# Editing a nanobody against a PIN family toxin

The target was a putative PIN family toxin component of a toxin-antitoxin system from Candidatus Kerfeldbacteria.

Target sequence: MQRIILDTNVLVDGVQDENSHTYRIISLCIEGRVQAVLSHPIKKENDLLARQLINDEEYLNIIDDYYDSADLIQVKNKTHIIEDDREDDKFIQAALDGNVNVIISSDHHLLDIGEFQNVKIMSPQEYWNYYKSQNGEEHEEWQEWLQGIGIQ

Starting nanobody, numbered sequentially: QVQLQESGGGLVQAGGSLTLSCAVSGLTFRIILAGWFRQAPGKEREFVAAIIGPRDRTYYTDSVKGRFTISRDNAKNTVFLQMNSLKPEDTAVYYCAASTDYLQFRAREESAYDYWGQGTQVTVSS

Structure prediction before any mutation:
């Protein structure tokens, strides 16, 4: 099962848009198809921004379900590879100590890294496409869409 | 192959109680959303109750709220519907349904459910 980290802005913005790739990725985590990973610093940032920026309790409920699905790990390394943004070092550090496969972000500082120590960095759209390619035709929504437009 | 099997239906007097059970087998992934729907003779199938995990939030149609309770036992892959204070209007075939998808905003919709049981008859006499 893949282990992932979501960037905070991706989580908060994406949870509020039911049609977003991020919303689908959060749903995969809650469903137990993908393992979300958090560290204490990441969870603290997630919760602070979610409570500040999200007014609808139903979206906050989704974030609570996401937290319940996550593997909360302790970070011990002090790796620094982001040239201009120390706030993003927490995602790198958690990925290394959490045995994470992918960091999902829209931040160009992270995306420009591409990959480090077998940790890939992807946009939400890139990860969704990657997930589908690894799981083939198993996603029922994709198959229903294809049938609805007559492609087989 | 995923199979849902309802049990616990039957004939009961008005004011009585029944517990419906739905045993789920053959799933590769855990059930995230489970629900009960019912179809009375000559009517369209309607939503009754749903439960969505991991925190087991519940939803009910207005006519059963306070009388019916949906629950589940994840260790046994079983969904329950406790029906109290039954009325003749509750007479229907009751269907268990399930999904492995997290569809919080669609829990009342038949299209949210991928797996369906064959139904169990509940008859409430006056």
């Amino acid at each position: 099962m893949q282990r992932i980290i979501l960037d905070t802005n991706v989580l908060v913005d994406g949870v509020q848009d039911e049609n977003s790739h991020t919303y689908r990725i959060i749903s995969l985590c809650i469903e137990g198809r993908v393992q979300a990973v958090l560290s204490h610093p990441i969870k603290k940032e997630n919760d602070l921004l979610a409570r500040q920026l999200i007014n609808d309790e139903e979206y906050l409920n989704i974030i609570d379900d996401y937290y319940d699905s996550a593997d909360l790990i302790q970070v011990k390394n002090k790796t620094h590879i982001i040239e201009d943004d120390r706030e993003d070092d927490k995602f790198i550090q958690a990925a290394l100590d959490g045995n994470v496969n992918v960091i999902i972000s829209s931040d160009h500082h992270l995306l420009d890294i591409g990959e480090f120590q077998n940790v890939k960095i992807m946009s939400p759209q890139e990860y969704w496409n990657y997930y589908k390619s690894q799981n083939g035709e198993e996603h029922e929504e994709w198959q229903e869409w294809l049938q609805g437009i007559g492609i087989q | 192959q995923v199979q849902l099997q309802e049990s616990g239906g039957g004939l009961v007097q008005a004011g009585g109680s029944l517990t419906l059970s739905c045993a789920v087998s053959g799933l590769t992934f855990r059930i995230i959303l489970a629900g009960w729907f019912r179809q009375a003779p000559g009517k369209e199938r309607e939503f009754v109750a749903a439960i969505i995990g991991p925190r087991d939030r519940t939803y009910y149609t207005d006519s059963v709220k306070g009388r019916f309770t949906i629950s589940r036992d994840n260790a046994k892959n079983t969904v329950f519907l406790q029906m109290n204070s039954l009325k003749p209007e509750d007479t229907a075939v009751y269907y268990c349904a399930a999904s492995t998808d997290y569809l919080q905003f669609r829990a009342r919709e038949e299209s949210a459910y991928d797996y369906w049981g064959q139904g169990t008859q509940v008859t409430v006499s006056s």

All structures, and every verdict on whether an edit strengthened, weakened or preserved binding, were computed rather than measured.

## D101E and Y102G

The first mutant carried D101E and Y102G in the nanobody's CDR3. D101 had formed a salt bridge with target R33, close to the like-charged E31. Y102 had packed against target helix residues S27, I30, E31, I62 and D65, hydrogen bonding to D65 and, through its backbone, to E31.

In silico, the pair sharply lowered affinity. No reliable pose emerged, and the starting design remained the parent. Glycine probably left the ring's site empty, although the edits were not separated.

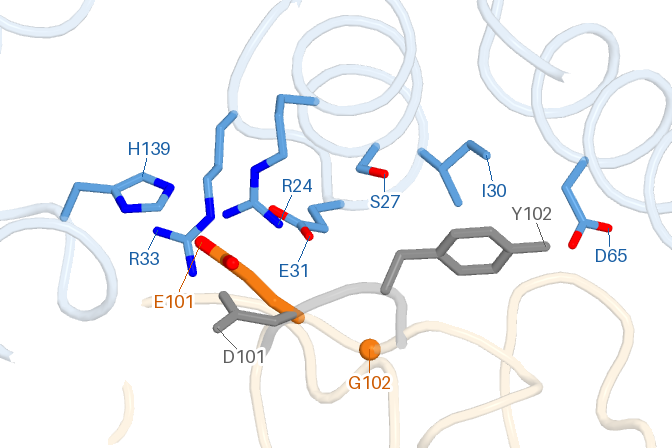
Y102G and D101E overlaid on the parent's pose near target E31, R33 and D65, with old side chains gray, new ones orange and target residues blue. Dashes in these pictures mark polar contacts in a single prediction; a bond that most other predictions lack is treated as absent in the text.

## I32K

I32K placed lysine in CDR1, where isoleucine had rested against target E31. This mutant was predicted to bind far worse and was discarded. It could not be placed with confidence, which suggested that a charge complementary to E31 was no substitute for isoleucine's compact, nonpolar packing.

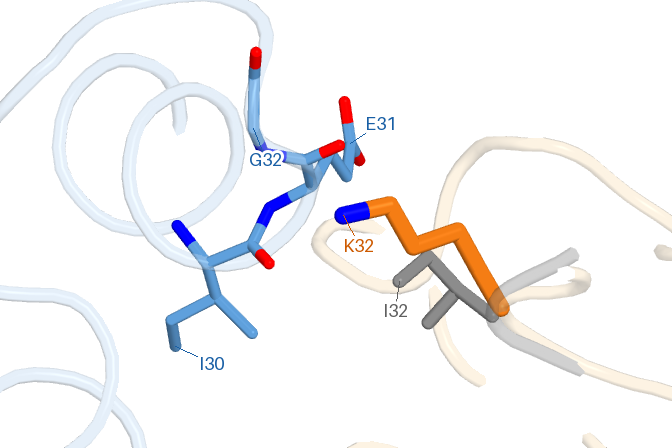
I32K overlaid on the parent's pose beside target I30, E31 and G32.

## F29L and Y102N

F29L replaced a CDR1 ring that lay against target R33, and Y102N replaced the ring spanning target I30 and I62. The computed effect was a large reduction in binding, so the parent stayed. The complex was uncertain. Smaller side chains plausibly covered less of the target, but neither edit could be blamed alone.

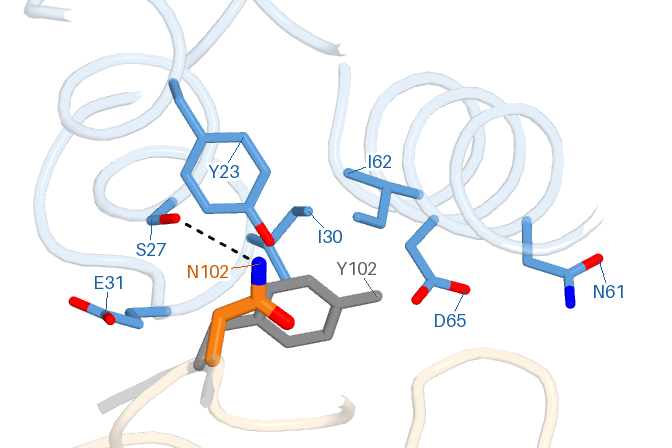
Y102N among target S27, I30, E31, I62 and D65.

## R30K

R30K exchanged basic residues in CDR1, where arginine had hydrogen bonded to the backbone of target I30. In the model, affinity hardly changed, and the edit was not retained. K30 only grazed target I30 and E31, implying that the hydrogen bond was dispensable, at least while a long, positive side chain remained.

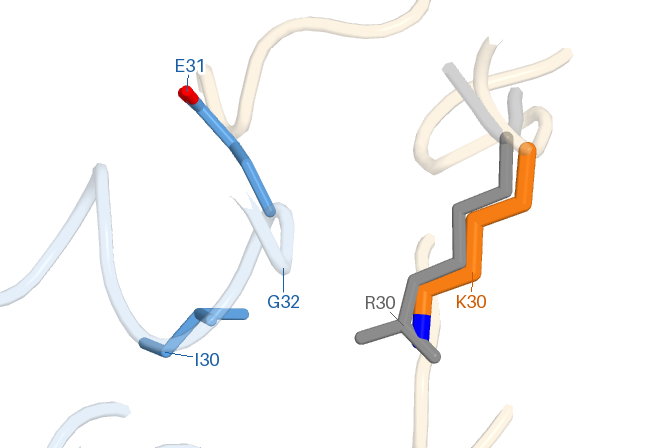
R30K beside target I30, E31 and G32.

## Y102Q

Y102Q changed only the tyrosine that lay across the target helices and bonded to D65. The mutant was expected to bind far worse and was dropped. No dependable pose was found. Glutamine can also form hydrogen bonds, so the broad aromatic surface was probably what the parent's pose required.

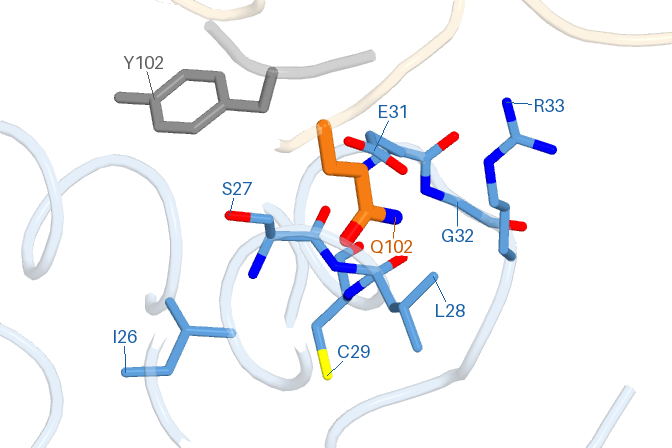
Y102Q overlaid on the parent's pose near target S27, E31 and R33.

## Y102R and F105L

Y102R replaced the same tyrosine, while F105L replaced a CDR3 ring nestled against target E18, Y23, E58, Y59 and I62. Together they greatly reduced predicted binding, and neither was kept. The geometry was unresolved, but losing both rings around target I62 may have removed too much nonpolar contact.

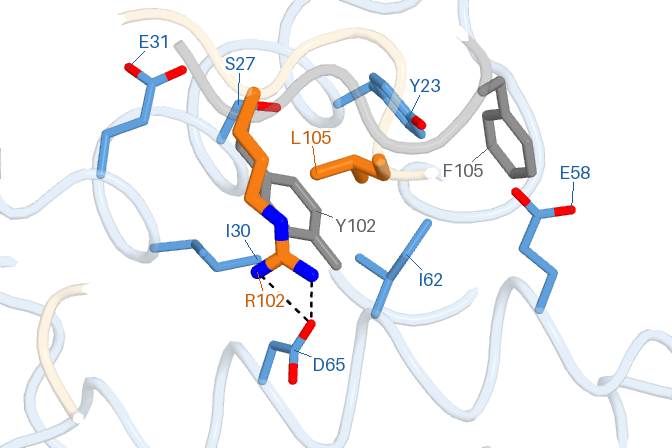
Y102R and F105L near target Y23, I30, E58, I62 and D65.

## Y102L and F105Y

Y102L and F105Y altered the same rings flanking target I62, making one aliphatic and adding a hydroxyl to the other. Computed affinity fell steeply, leaving the parent in place. The model offered no trustworthy contacts. Leucine may have lacked tyrosine's reach and polar tip, or the new hydroxyl may have fitted poorly.

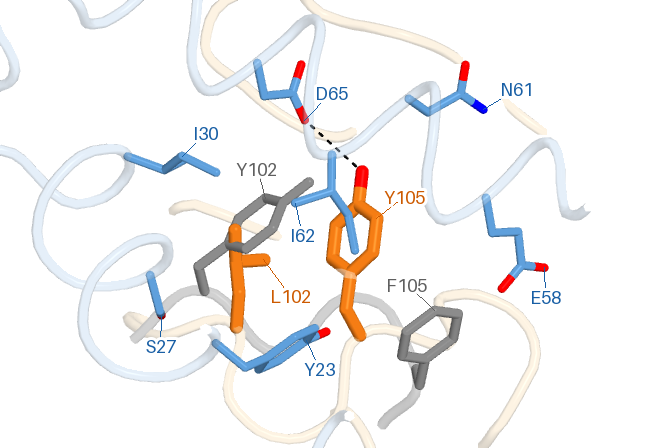
Y102L and F105Y near target Y23, I30, N61, I62 and D65.

## F29E and R30Q

F29E and R30Q changed the CDR1 residues that met target R33 and the I30 backbone, respectively. The modelled interface bound far worse, and the mutant was rejected. No pose was convincing. Both edits made the loop more negative, which perhaps suited this largely acidic site badly despite the nearby R33.

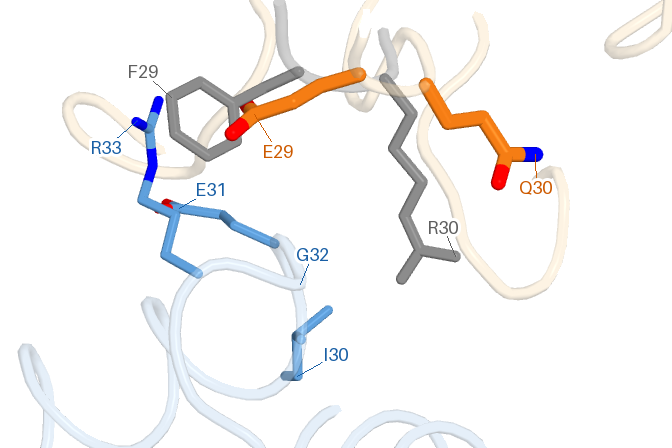
F29E and R30Q overlaid on the parent's pose beside target I30 through R33.

## Y102R and Y115R

Y102R and Y115R replaced two CDR3 tyrosines, the first seated on the target helices and the second without lasting target contact. The net effect on predicted binding was essentially nothing, and the parent was retained.

The nanobody nevertheless shifted. R102 lay against target R24 despite their like charges, while R115 found no stable partner. Nanobody I32 gained packing with target I30, and nanobody Y59 a hydrogen bond to target E58. T100 and D101 lost their bonds to target R33, with D101 leaving E31 and pairing with R24. This alternative arrangement apparently compensated for the missing ring.

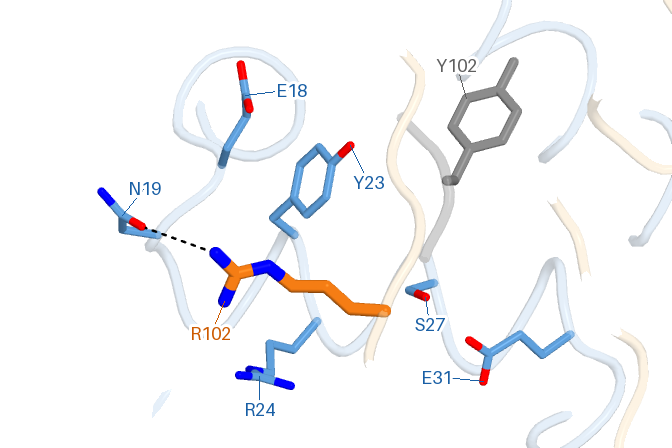
Y102R near target Y23, R24 and S27, with the parent overlaid on the new pose.

## T100D and Y102K

T100D altered a CDR3 residue that hydrogen bonded to target R33, and Y102K replaced the tyrosine lying on target I30 and I62. In silico, affinity dropped heavily, and both edits were discarded. No secure pose was obtained. Lysine probably could not reproduce the ring's packing, and the added acid may have been repelled by target E31.

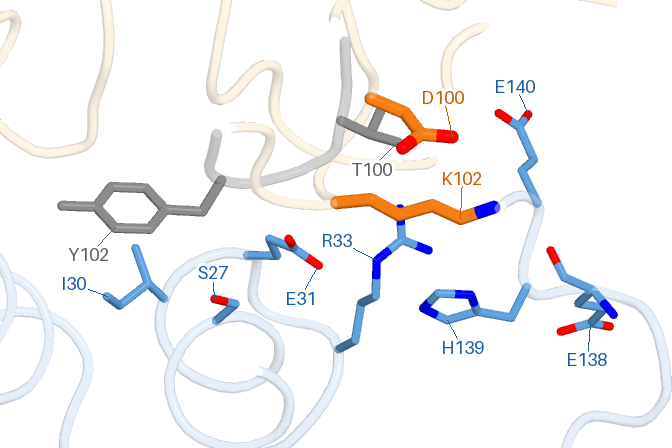
T100D and Y102K overlaid on the parent's pose near target I30, E31 and R33.

## F29R and G53M

F29R replaced the ring against target R33, while G53M added a side chain in CDR2, where glycine had skimmed target I30 and D65. This mutant was predicted to bind better and became the parent.

R29 still packed against R33 despite their shared charge, and M53 made only glancing contact. These contacts did not explain the gain. Added positive charge may have suited the acidic surroundings, but neither edit was tested alone.

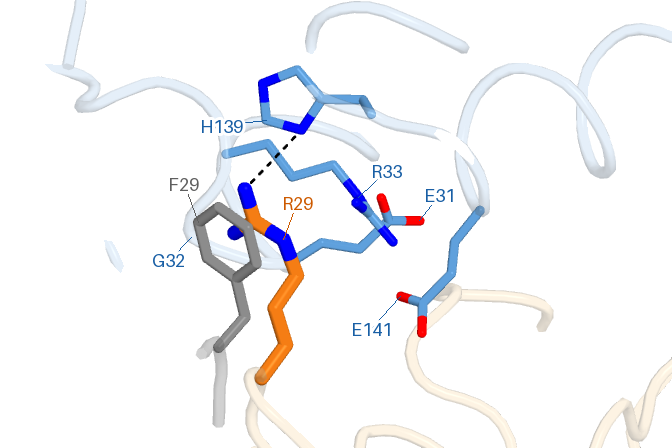
F29R near target E31, R33 and E141.

## Q104Y

Q104Y introduced a ring in CDR3, where glutamine had hydrogen bonded to the backbone of target E58. Relative to the new parent, it greatly reduced predicted binding and was set aside. With no reliable pose, the cause was unclear; this version of the loop may have accommodated the bulk poorly.

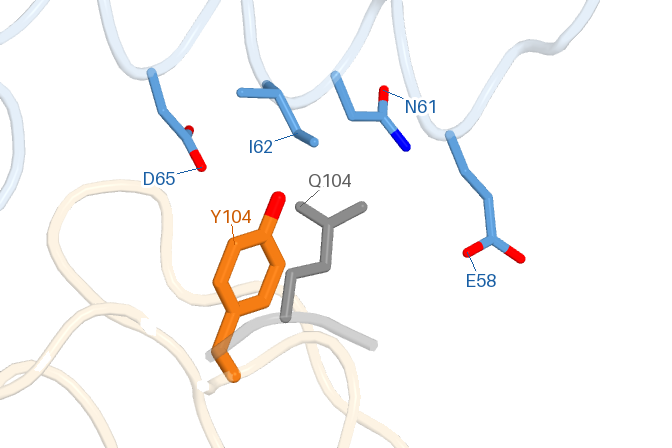
Q104Y overlaid on the parent's pose beside target E58, N61, I62 and D65.

## R106N

R106N shortened a CDR3 residue that had only brushed target I149. Computed affinity stayed about the same, and the edit was not carried forward. N106 had no persistent contact, while nanobody R55 traded its salt bridge with target D68 for one with D65 and bonded to the N61 backbone. R106 therefore seemed to contribute little in this parent.

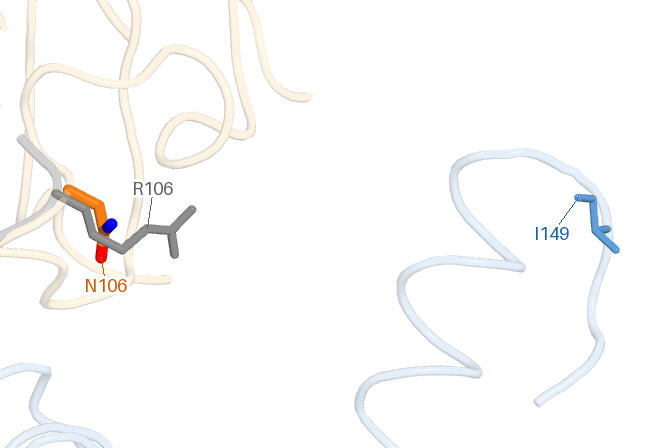
R106N beside target I149.

## F105V and R106S

F105V shrank the ring resting on target Y23, Y59 and I62, and R106S shortened the arginine near target I149. The mutant was expected to bind worse and was dropped.

Neither new residue held contact, and the pose moved. Nanobody Q104 lost its bond to target E58, and R55 exchanged target D64 and D68 for D65 and the N61 backbone. Since R106N had been tolerated, the lost ring was the likelier cause.

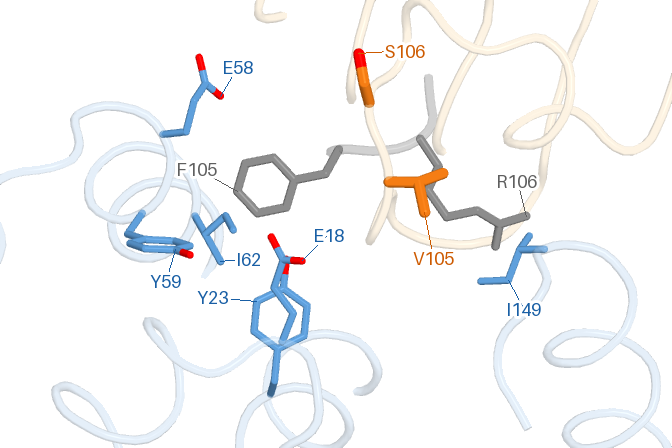
F105V and R106S near target Y23, Y59, I62 and I149.

## D101R

D101R reversed the charge of the CDR3 aspartate that paired with target R33 but sat close to E31. The edit improved predicted binding and joined the parent. R101 packed against target W145. Relief of repulsion from E31, together with a long cationic side chain on an aromatic ring, plausibly outweighed the lost salt bridge.

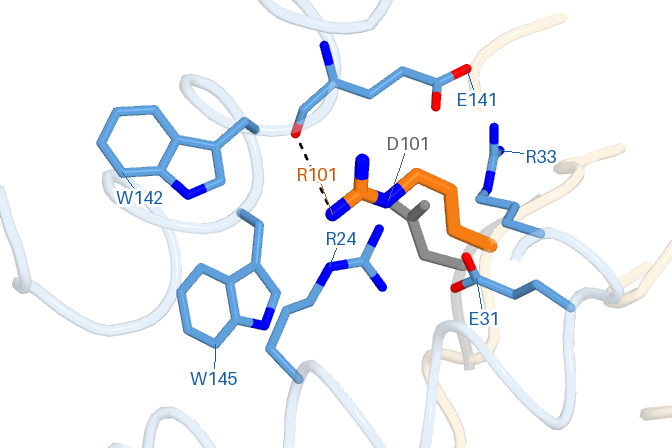
D101R near target E31, R33, E141 and W145.

## Q104Y after D101R

Q104Y again replaced the glutamine bonded to the target E58 backbone, now in the parent carrying R101. In silico, it raised affinity, and it was kept.

Y104 hydrogen bonded to target E58 and N61 and packed against both and I62. Relative to the parent, nanobody R29 gained a salt bridge with target E141, and R57 gained hydrogen bonds to target N61. Tyrosine probably helped by combining a broad surface with a polar tip. Only D101R distinguished the two Q104Y mutants, so it may have let the loop seat the ring.

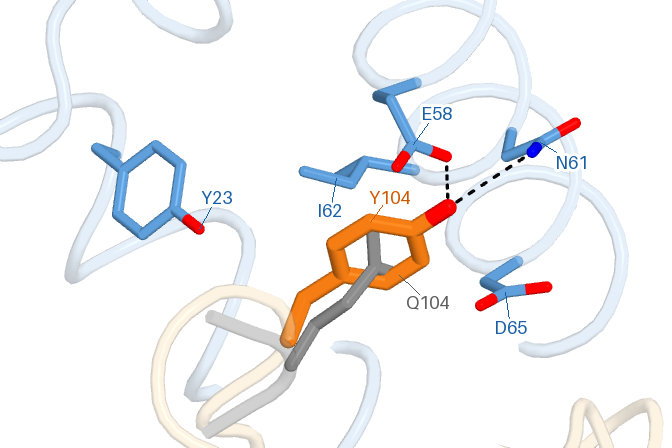
Q104Y among target Y23, E58, N61, I62 and D65.

## The design with F29R, G53M, D101R and Q104Y

The best design combined these four edits. Its interface was modelled with confidence, and it was predicted to bind far better than the start.

Final sequence: QVQLQESGGGLVQAGGSLTLSCAVSGLTRRIILAGWFRQAPGKEREFVAAIIMPRDRTYYTDSVKGRFTISRDNAKNTVFLQMNSLKPEDTAVYYCAASTRYLYFRAREESAYDYWGQGTQVTVSS

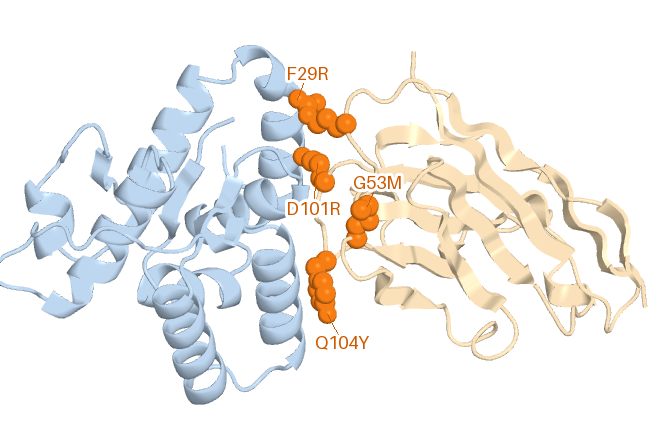
The final complex, with the target pale blue, the nanobody pale orange and the side chains of F29R, G53M, D101R and Q104Y as orange spheres.

The predictions favored aromatic CDR3 side chains around target I62: tyrosine at 102, probably phenylalanine at 105, and tyrosine at 104 once R101 lay against target W145. Around these, they favored a nonpolar I32 against target E31 and basic residues facing acids, with R55 at target D64 and D68, R57 at D65, and R29 at E138 and E141. R55 and R57 were never edited, and the effect of R29 was not separated from that of M53.

Nanobody positions 30 and 106 tolerated lysine and asparagine, respectively. The predictions disfavored a more acidic CDR1, lysine at 32, shrinking 105 and 106 together, and replacing Y102, whose loss was tolerated only in a mutant that adopted a different pose.